# Shaping a nanobody against YopX

A glutamate on an exposed strand marked this site on the YopX protein of Nekkelsvirus, with a tryptophan nearby and a cysteine-bearing loop alongside. The binder was a 120-residue nanobody. All structures and effects on binding described here were computed, and none was measured.

Target sequence: MKKQVIILSTDSGDWEGMYINGKLIDEGHTLGEGNNKIYLLEQSEIHGFNSGDVEFKELTESDSENVANYGCMLDSISDYIDAYTS

Starting nanobody: EVQLVESGGGLVQPGGSLRLSCTTSTSISSLRAVGWYRQAPGKQRELVASINSFDSTNYADSMKGRFTISRDNARNTVFLEMNNLTTEDTAVYYCNAVLILPGGIVIEYWGQGTQVTVSS

Numbering is sequential along each chain, without an antibody scheme. In the starting model, the binder's Arg32 (CDR1) formed salt bridges with the target's Glu27 and Asp75. Phe54 (CDR2) lay along the target strand from Leu24 to Glu27, and CDR3 reached the target's Tyr70, Cys72, Asp75 and Asp79. Every mutation was in the binder, and each round built on the running best and was compared with it.

## Round 1: N58G + E108Q

N58G + E108Q was predicted to impair binding. Asn58 in CDR2 had rested against the target's Trp15, and Glu108 in CDR3 against Tyr70. Glycine removed a side chain and glutamine a charge, but the variant could not be placed reliably, leaving the cause unclear.

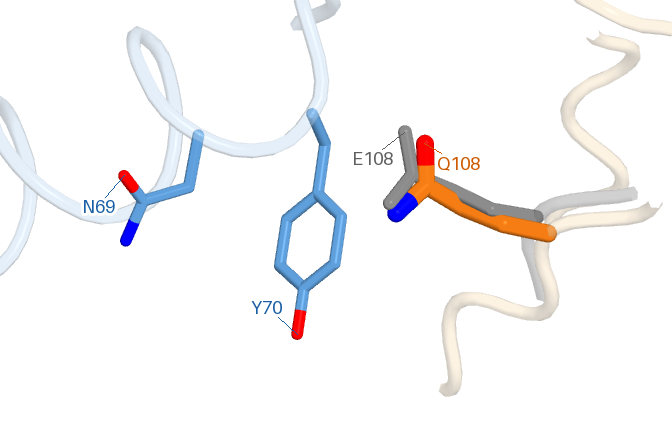
E108Q near the target's Asn69 and Tyr70, with the old side chain gray, the new one orange and target residues blue. Throughout, dashed lines are the polar contacts of just the one model drawn; the description keeps to bonds found in a majority of the models.

## Round 2: V98I + V106S

Computed binding went down with V98I + V106S. These CDR3 valines had contacted the target's Cys72 and Tyr70, respectively. Serine offers an aromatic ring little nonpolar surface, a possible explanation, though no dependable model of the complex emerged.

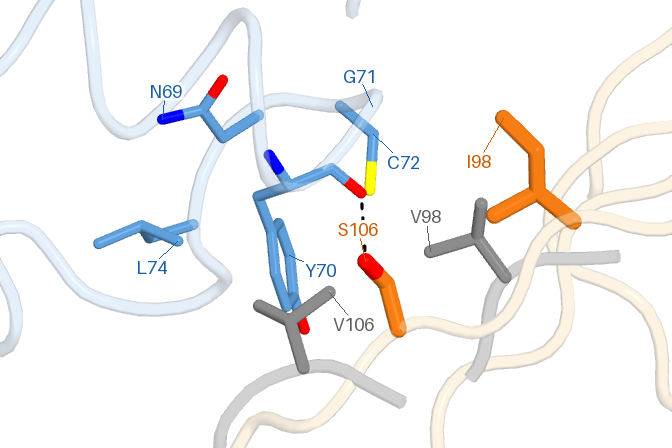
V106S and V98I beside the target's Asn69 to Cys72 and Leu74.

## Round 3: R32L + F54L

R32L + F54L brought a large predicted loss. Besides its salt bridges, Arg32 had touched the target's Cys72 and hydrogen-bonded to the Met73 backbone. Leucine can supply neither charge nor side-chain hydrogen bonds, and it is smaller than Phe54. The variant's placement was uncertain.

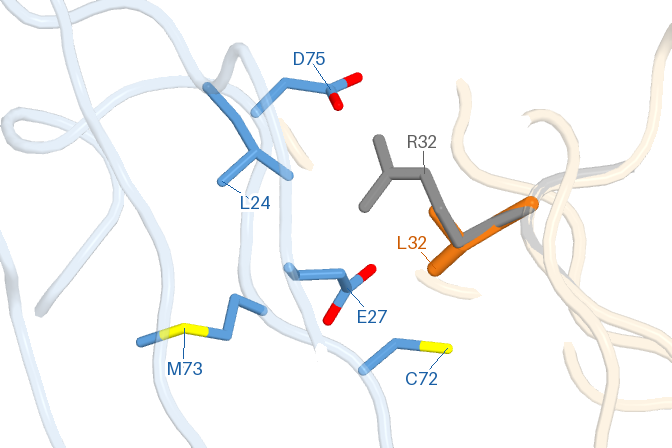
R32L, overlaid on the earlier pose, near the target's Glu27, Cys72, Met73 and Asp75.

## Round 4: S56V + G103P

S56V + G103P was predicted to boost binding greatly, and became the running best. Ser56 in CDR2 had hydrogen-bonded to the target's Glu27 backbone, whereas valine nestled against Trp15, Glu27, Gly28 and His29. Pro103 in CDR3, like the glycine, only grazed Asp79.

Elsewhere, the binder's Asn52 gained hydrogen bonds to Glu27 and the Gly71 backbone, Tyr37 gained one to the Asn69 backbone, and Val98 left Cys72. Nonpolar burial at position 56 plausibly helped, although proline may also have stiffened its loop.

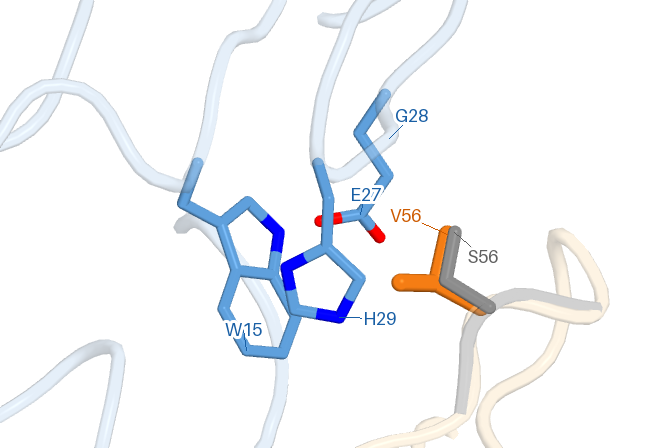
S56V among the target's Trp15, Glu27, Gly28 and His29, with the old binder overlaid on the new pose.

## Round 5: F54L + G104S

F54L + G104S was predicted to diminish binding. Leu54 still met the target's Asp26 and Glu27 but no longer reached Leu24 or Ile25. Ser104 touched and hydrogen-bonded to Asp79, which Gly104 had bound through its backbone, and the binder's Asn58 gained contact with His29. Reduced coverage of the strand probably outweighed these additions.

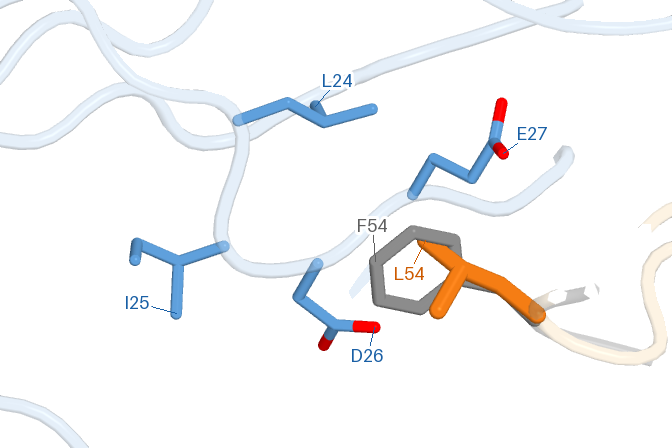
F54L along the target's Leu24 to Glu27.

## Round 6: V56F + T57Y + P103N

Computed binding fell with V56F + T57Y + P103N. Phe56 reached the same target residues as valine, and Asn103 remained marginal to Asp79. Tyr57 lost the backbone hydrogen bond that Thr57 had made to the target's His29, and Gly104 lost its bond to Asp79. The larger rings may have shifted the fit, even though the binder's Ala33 now met Cys72.

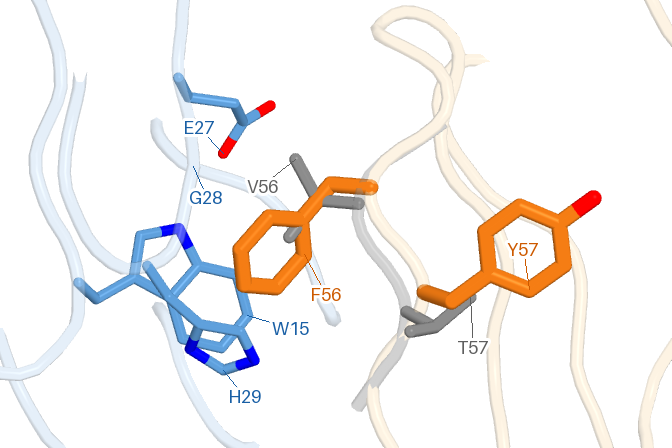
V56F and T57Y beside the target's Trp15, Glu27, Gly28 and His29.

## Round 7: A33V + N52T + V106I

A33V + N52T + V106I was predicted to be advantageous and was carried forward. Ala33 in CDR1 had only skimmed the target's Tyr70 and Gly71, while valine settled against Cys72. Thr52 kept a hydrogen bond to Glu27, gave up the one to Gly71, and fitted against Trp15 and Glu27. Ile106 stayed on Tyr70.

Each mutation added a little nonpolar surface, which may have compensated for the lost contacts of binder residues Tyr37, Ile100 and Glu108 with Asn69, Leu74 and Tyr70, respectively.

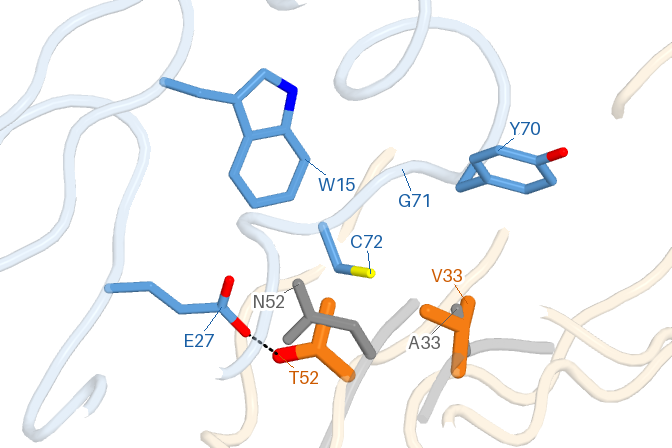
N52T and A33V among the target's Trp15, Glu27 and Tyr70 to Cys72.

## Round 8: V56N + I106L

V56N + I106L was predicted to be severely damaging. Asn56 kept valine's neighbours and added a hydrogen bond to the target's His29 backbone, and Leu106 remained on Tyr70. However, Thr52 parted from Trp15 and Gly104 lost its bond to Asp79. Burying an amide may have cost more than its new bond repaid.

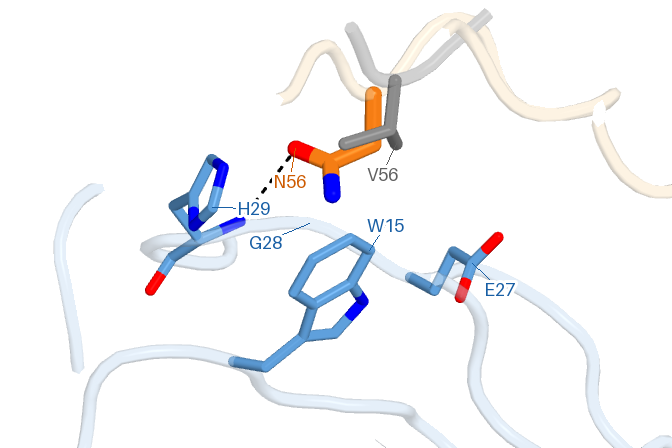
V56N beside the target's Trp15, Glu27, Gly28 and His29.

## Round 9: R32F + G104R

Computed binding dropped sharply with R32F + G104R, and the model settled on no trustworthy arrangement. Phenylalanine could not replace the salt bridges of Arg32 to the target's Glu27 and Asp75. Arginine might also have disturbed the loop where Gly104 had bonded to Asp79.

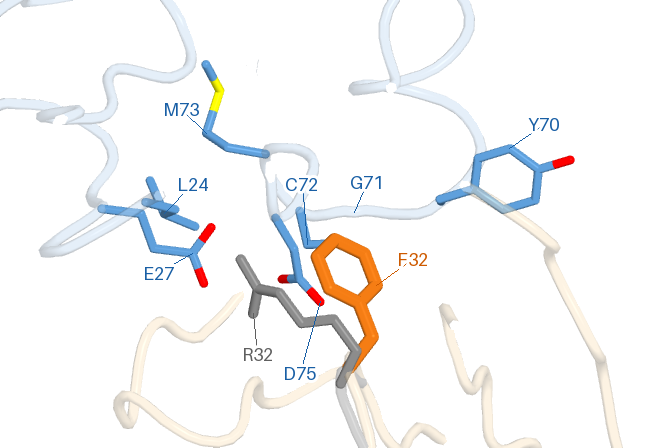
R32F, overlaid on the earlier pose, near the target's Glu27, Cys72, Met73 and Asp75.

## Round 10: F54N + N58Q

A large predicted loss followed F54N + N58Q. Asn54 merely brushed the target's Asp26 and Glu27, abandoning the strand that phenylalanine had covered. Gln58 reached Trp15, where Asn58 had only grazed His29, but Thr52 lost both Trp15 and Glu27. The ring may therefore have helped seat its CDR2 neighbours.

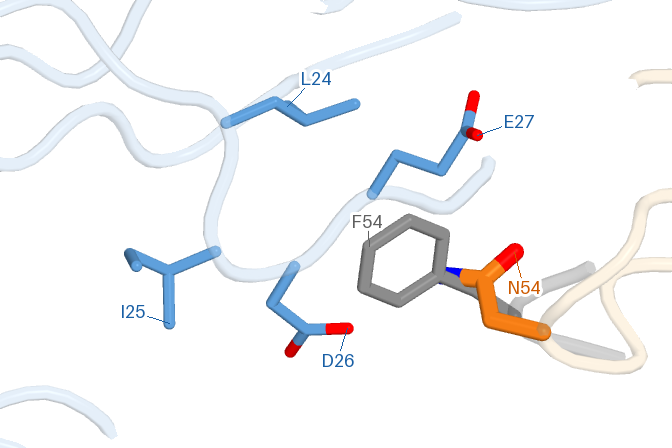
F54N along the target's Leu24 to Glu27.

## Round 11: R32K + F54G

R32K + F54G was predicted to impair binding heavily. Lysine kept the charge but lacked the broad guanidinium group suited to bridging the target's Glu27 and Asp75, and glycine removed the ring from the strand. Either could have been responsible, and no reliable complex was obtained.

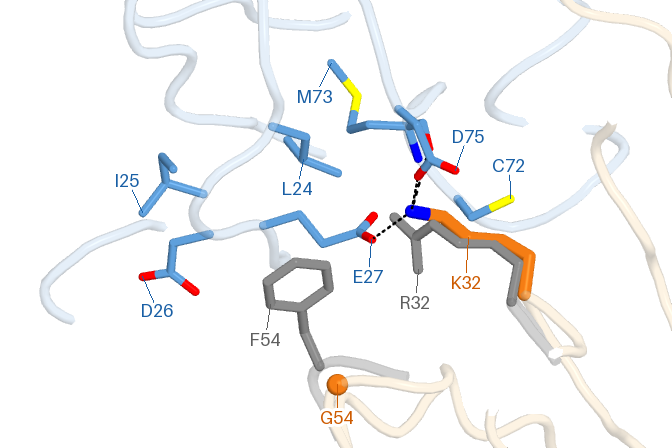
R32K and F54G near the target's Leu24 to Glu27, Cys72, Met73 and Asp75.

## Round 12: V56S + E108Q

With V56S + E108Q, computed binding went down. Ser56 touched the target's Trp15 and regained its bond to the Glu27 backbone, but lost Gly28 and His29. Gln108 moved closer to Tyr70, and the binder's Ile100 regained Leu74. The result was consistent with position 56 preferring a nonpolar side chain.

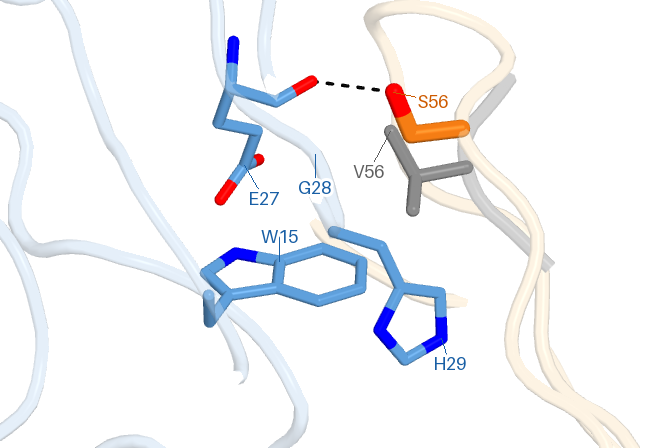
V56S beside the target's Trp15, Glu27, Gly28 and His29.

## Round 13: V56N + N58R

V56N + N58R was predicted to diminish binding substantially. Asn56 bonded to the target's Glu27 backbone but lost His29, while Arg58 exchanged a glancing contact with His29 for a bond to the Ala68 backbone. As in round 8, Thr52 separated from Trp15, suggesting that asparagine at 56 unsettled this cluster.

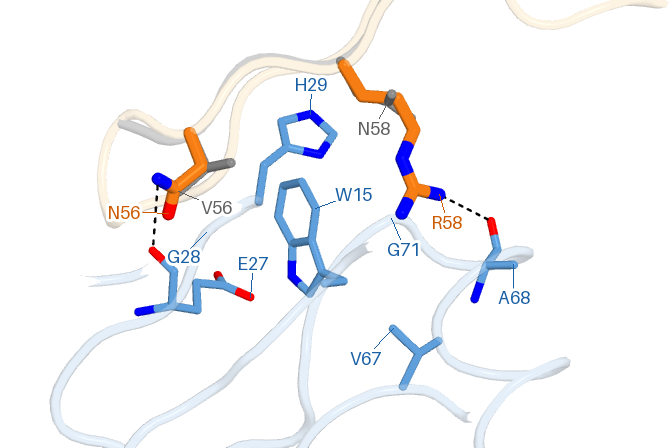
V56N and N58R near the target's Trp15, Glu27 to His29, Ala68 and Gly71.

## Round 14: V33L + T52R + I106F

V33L + T52R + I106F gave a large predicted loss. The original residues had fitted against the target's Cys72, Trp15 and Glu27, and Tyr70, respectively. Every replacement was bulkier, so crowding was plausible, but the predicted arrangement was too uncertain to confirm it.

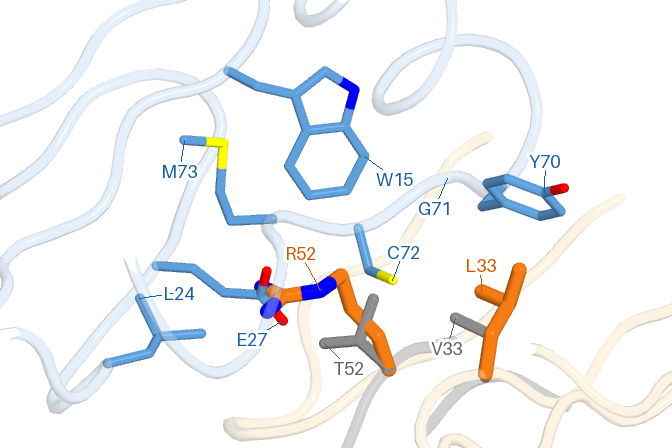
T52R and V33L, overlaid on the earlier pose, near the target's Trp15, Glu27, Tyr70 and Cys72.

## Round 15: T52Y + I100V

Computed binding fell steeply with T52Y + I100V. Tyr52 kept the target's Trp15 and Glu27 and extended to Gly71 and Cys72, trading the Glu27 hydrogen bond for one to the Gly71 backbone. Val100 met Asp75 more closely than isoleucine had, and Ile106 gained Leu74. Yet Val33 lost Cys72, and Val56 lost Trp15 and Glu27, as though the ring had wedged its neighbours away.

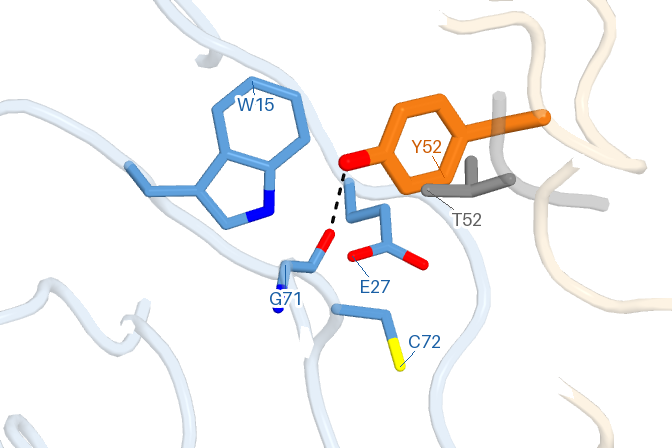
T52Y among the target's Trp15, Glu27, Gly71 and Cys72.

## Round 16: T57Q + V98L

T57Q + V98L was predicted to improve binding and became the running best. Gln57 preserved the backbone hydrogen bond to the target's His29, so contacts revealed no role for its side chain. Leu98 lay against Tyr70, which valine had scarcely reached, making its extra length the likelier contributor.

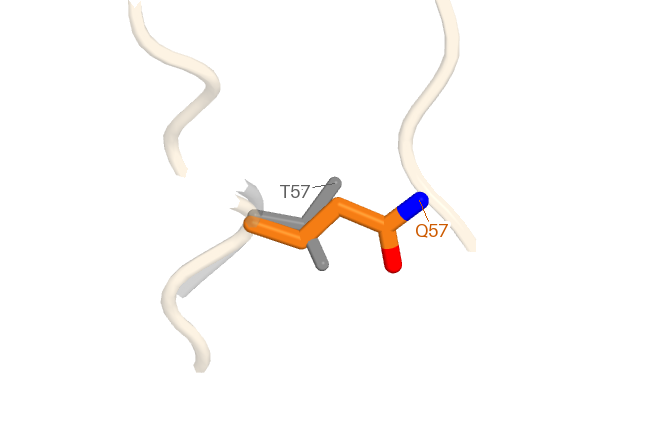
T57Q, with no target residue close enough to be drawn.

## The resulting design

The round 16 design was the overall best, carrying A33V + N52T + S56V + T57Q + V98L + G103P + V106I. Its interface was modelled with confidence, and its predicted binding was far better than that of the start.

Final nanobody: EVQLVESGGGLVQPGGSLRLSCTTSTSISSLRVVGWYRQAPGKQRELVASITSFDVQNYADSMKGRFTISRDNARNTVFLEMNNLTTEDTAVYYCNALLILPPGIIIEYWGQGTQVTVSS

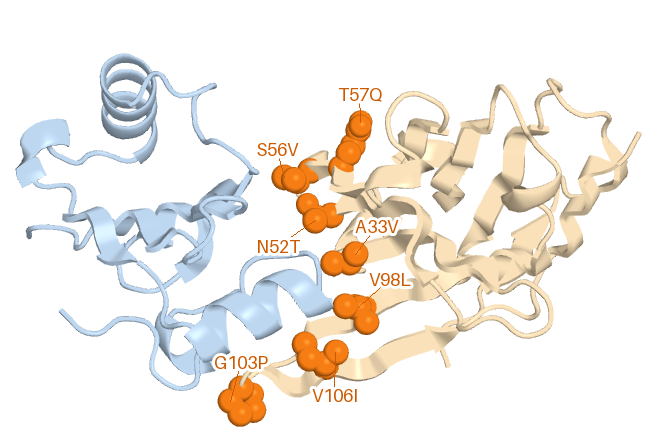
The final complex, with the target pale blue, the binder pale orange and side chains that differ from the start as orange spheres.

## What this target wants from a binder

Because mutations always came in groups, the preferences at individual positions remained inferences. The predictions favored arginine at binder position 32, between the target's Glu27 and Asp75, and phenylalanine at 54, along the strand from Leu24 to Glu27. Every variant that replaced either fared worse.

Around these anchors they favored compact, branched side chains: Val33 against the target's Cys72, Thr52 against Trp15 with a hydrogen bond to Glu27, and Val56 between Trp15 and His29. The target's Tyr70 suited the aliphatic Leu98 and Ile106, while the binder's backbone at 57 and 104 bonded to His29 and Asp79. The predictions argued against bulky residues at 52, polar or aromatic ones at 56, and new hydrogen bonds bought at the expense of close nonpolar fit.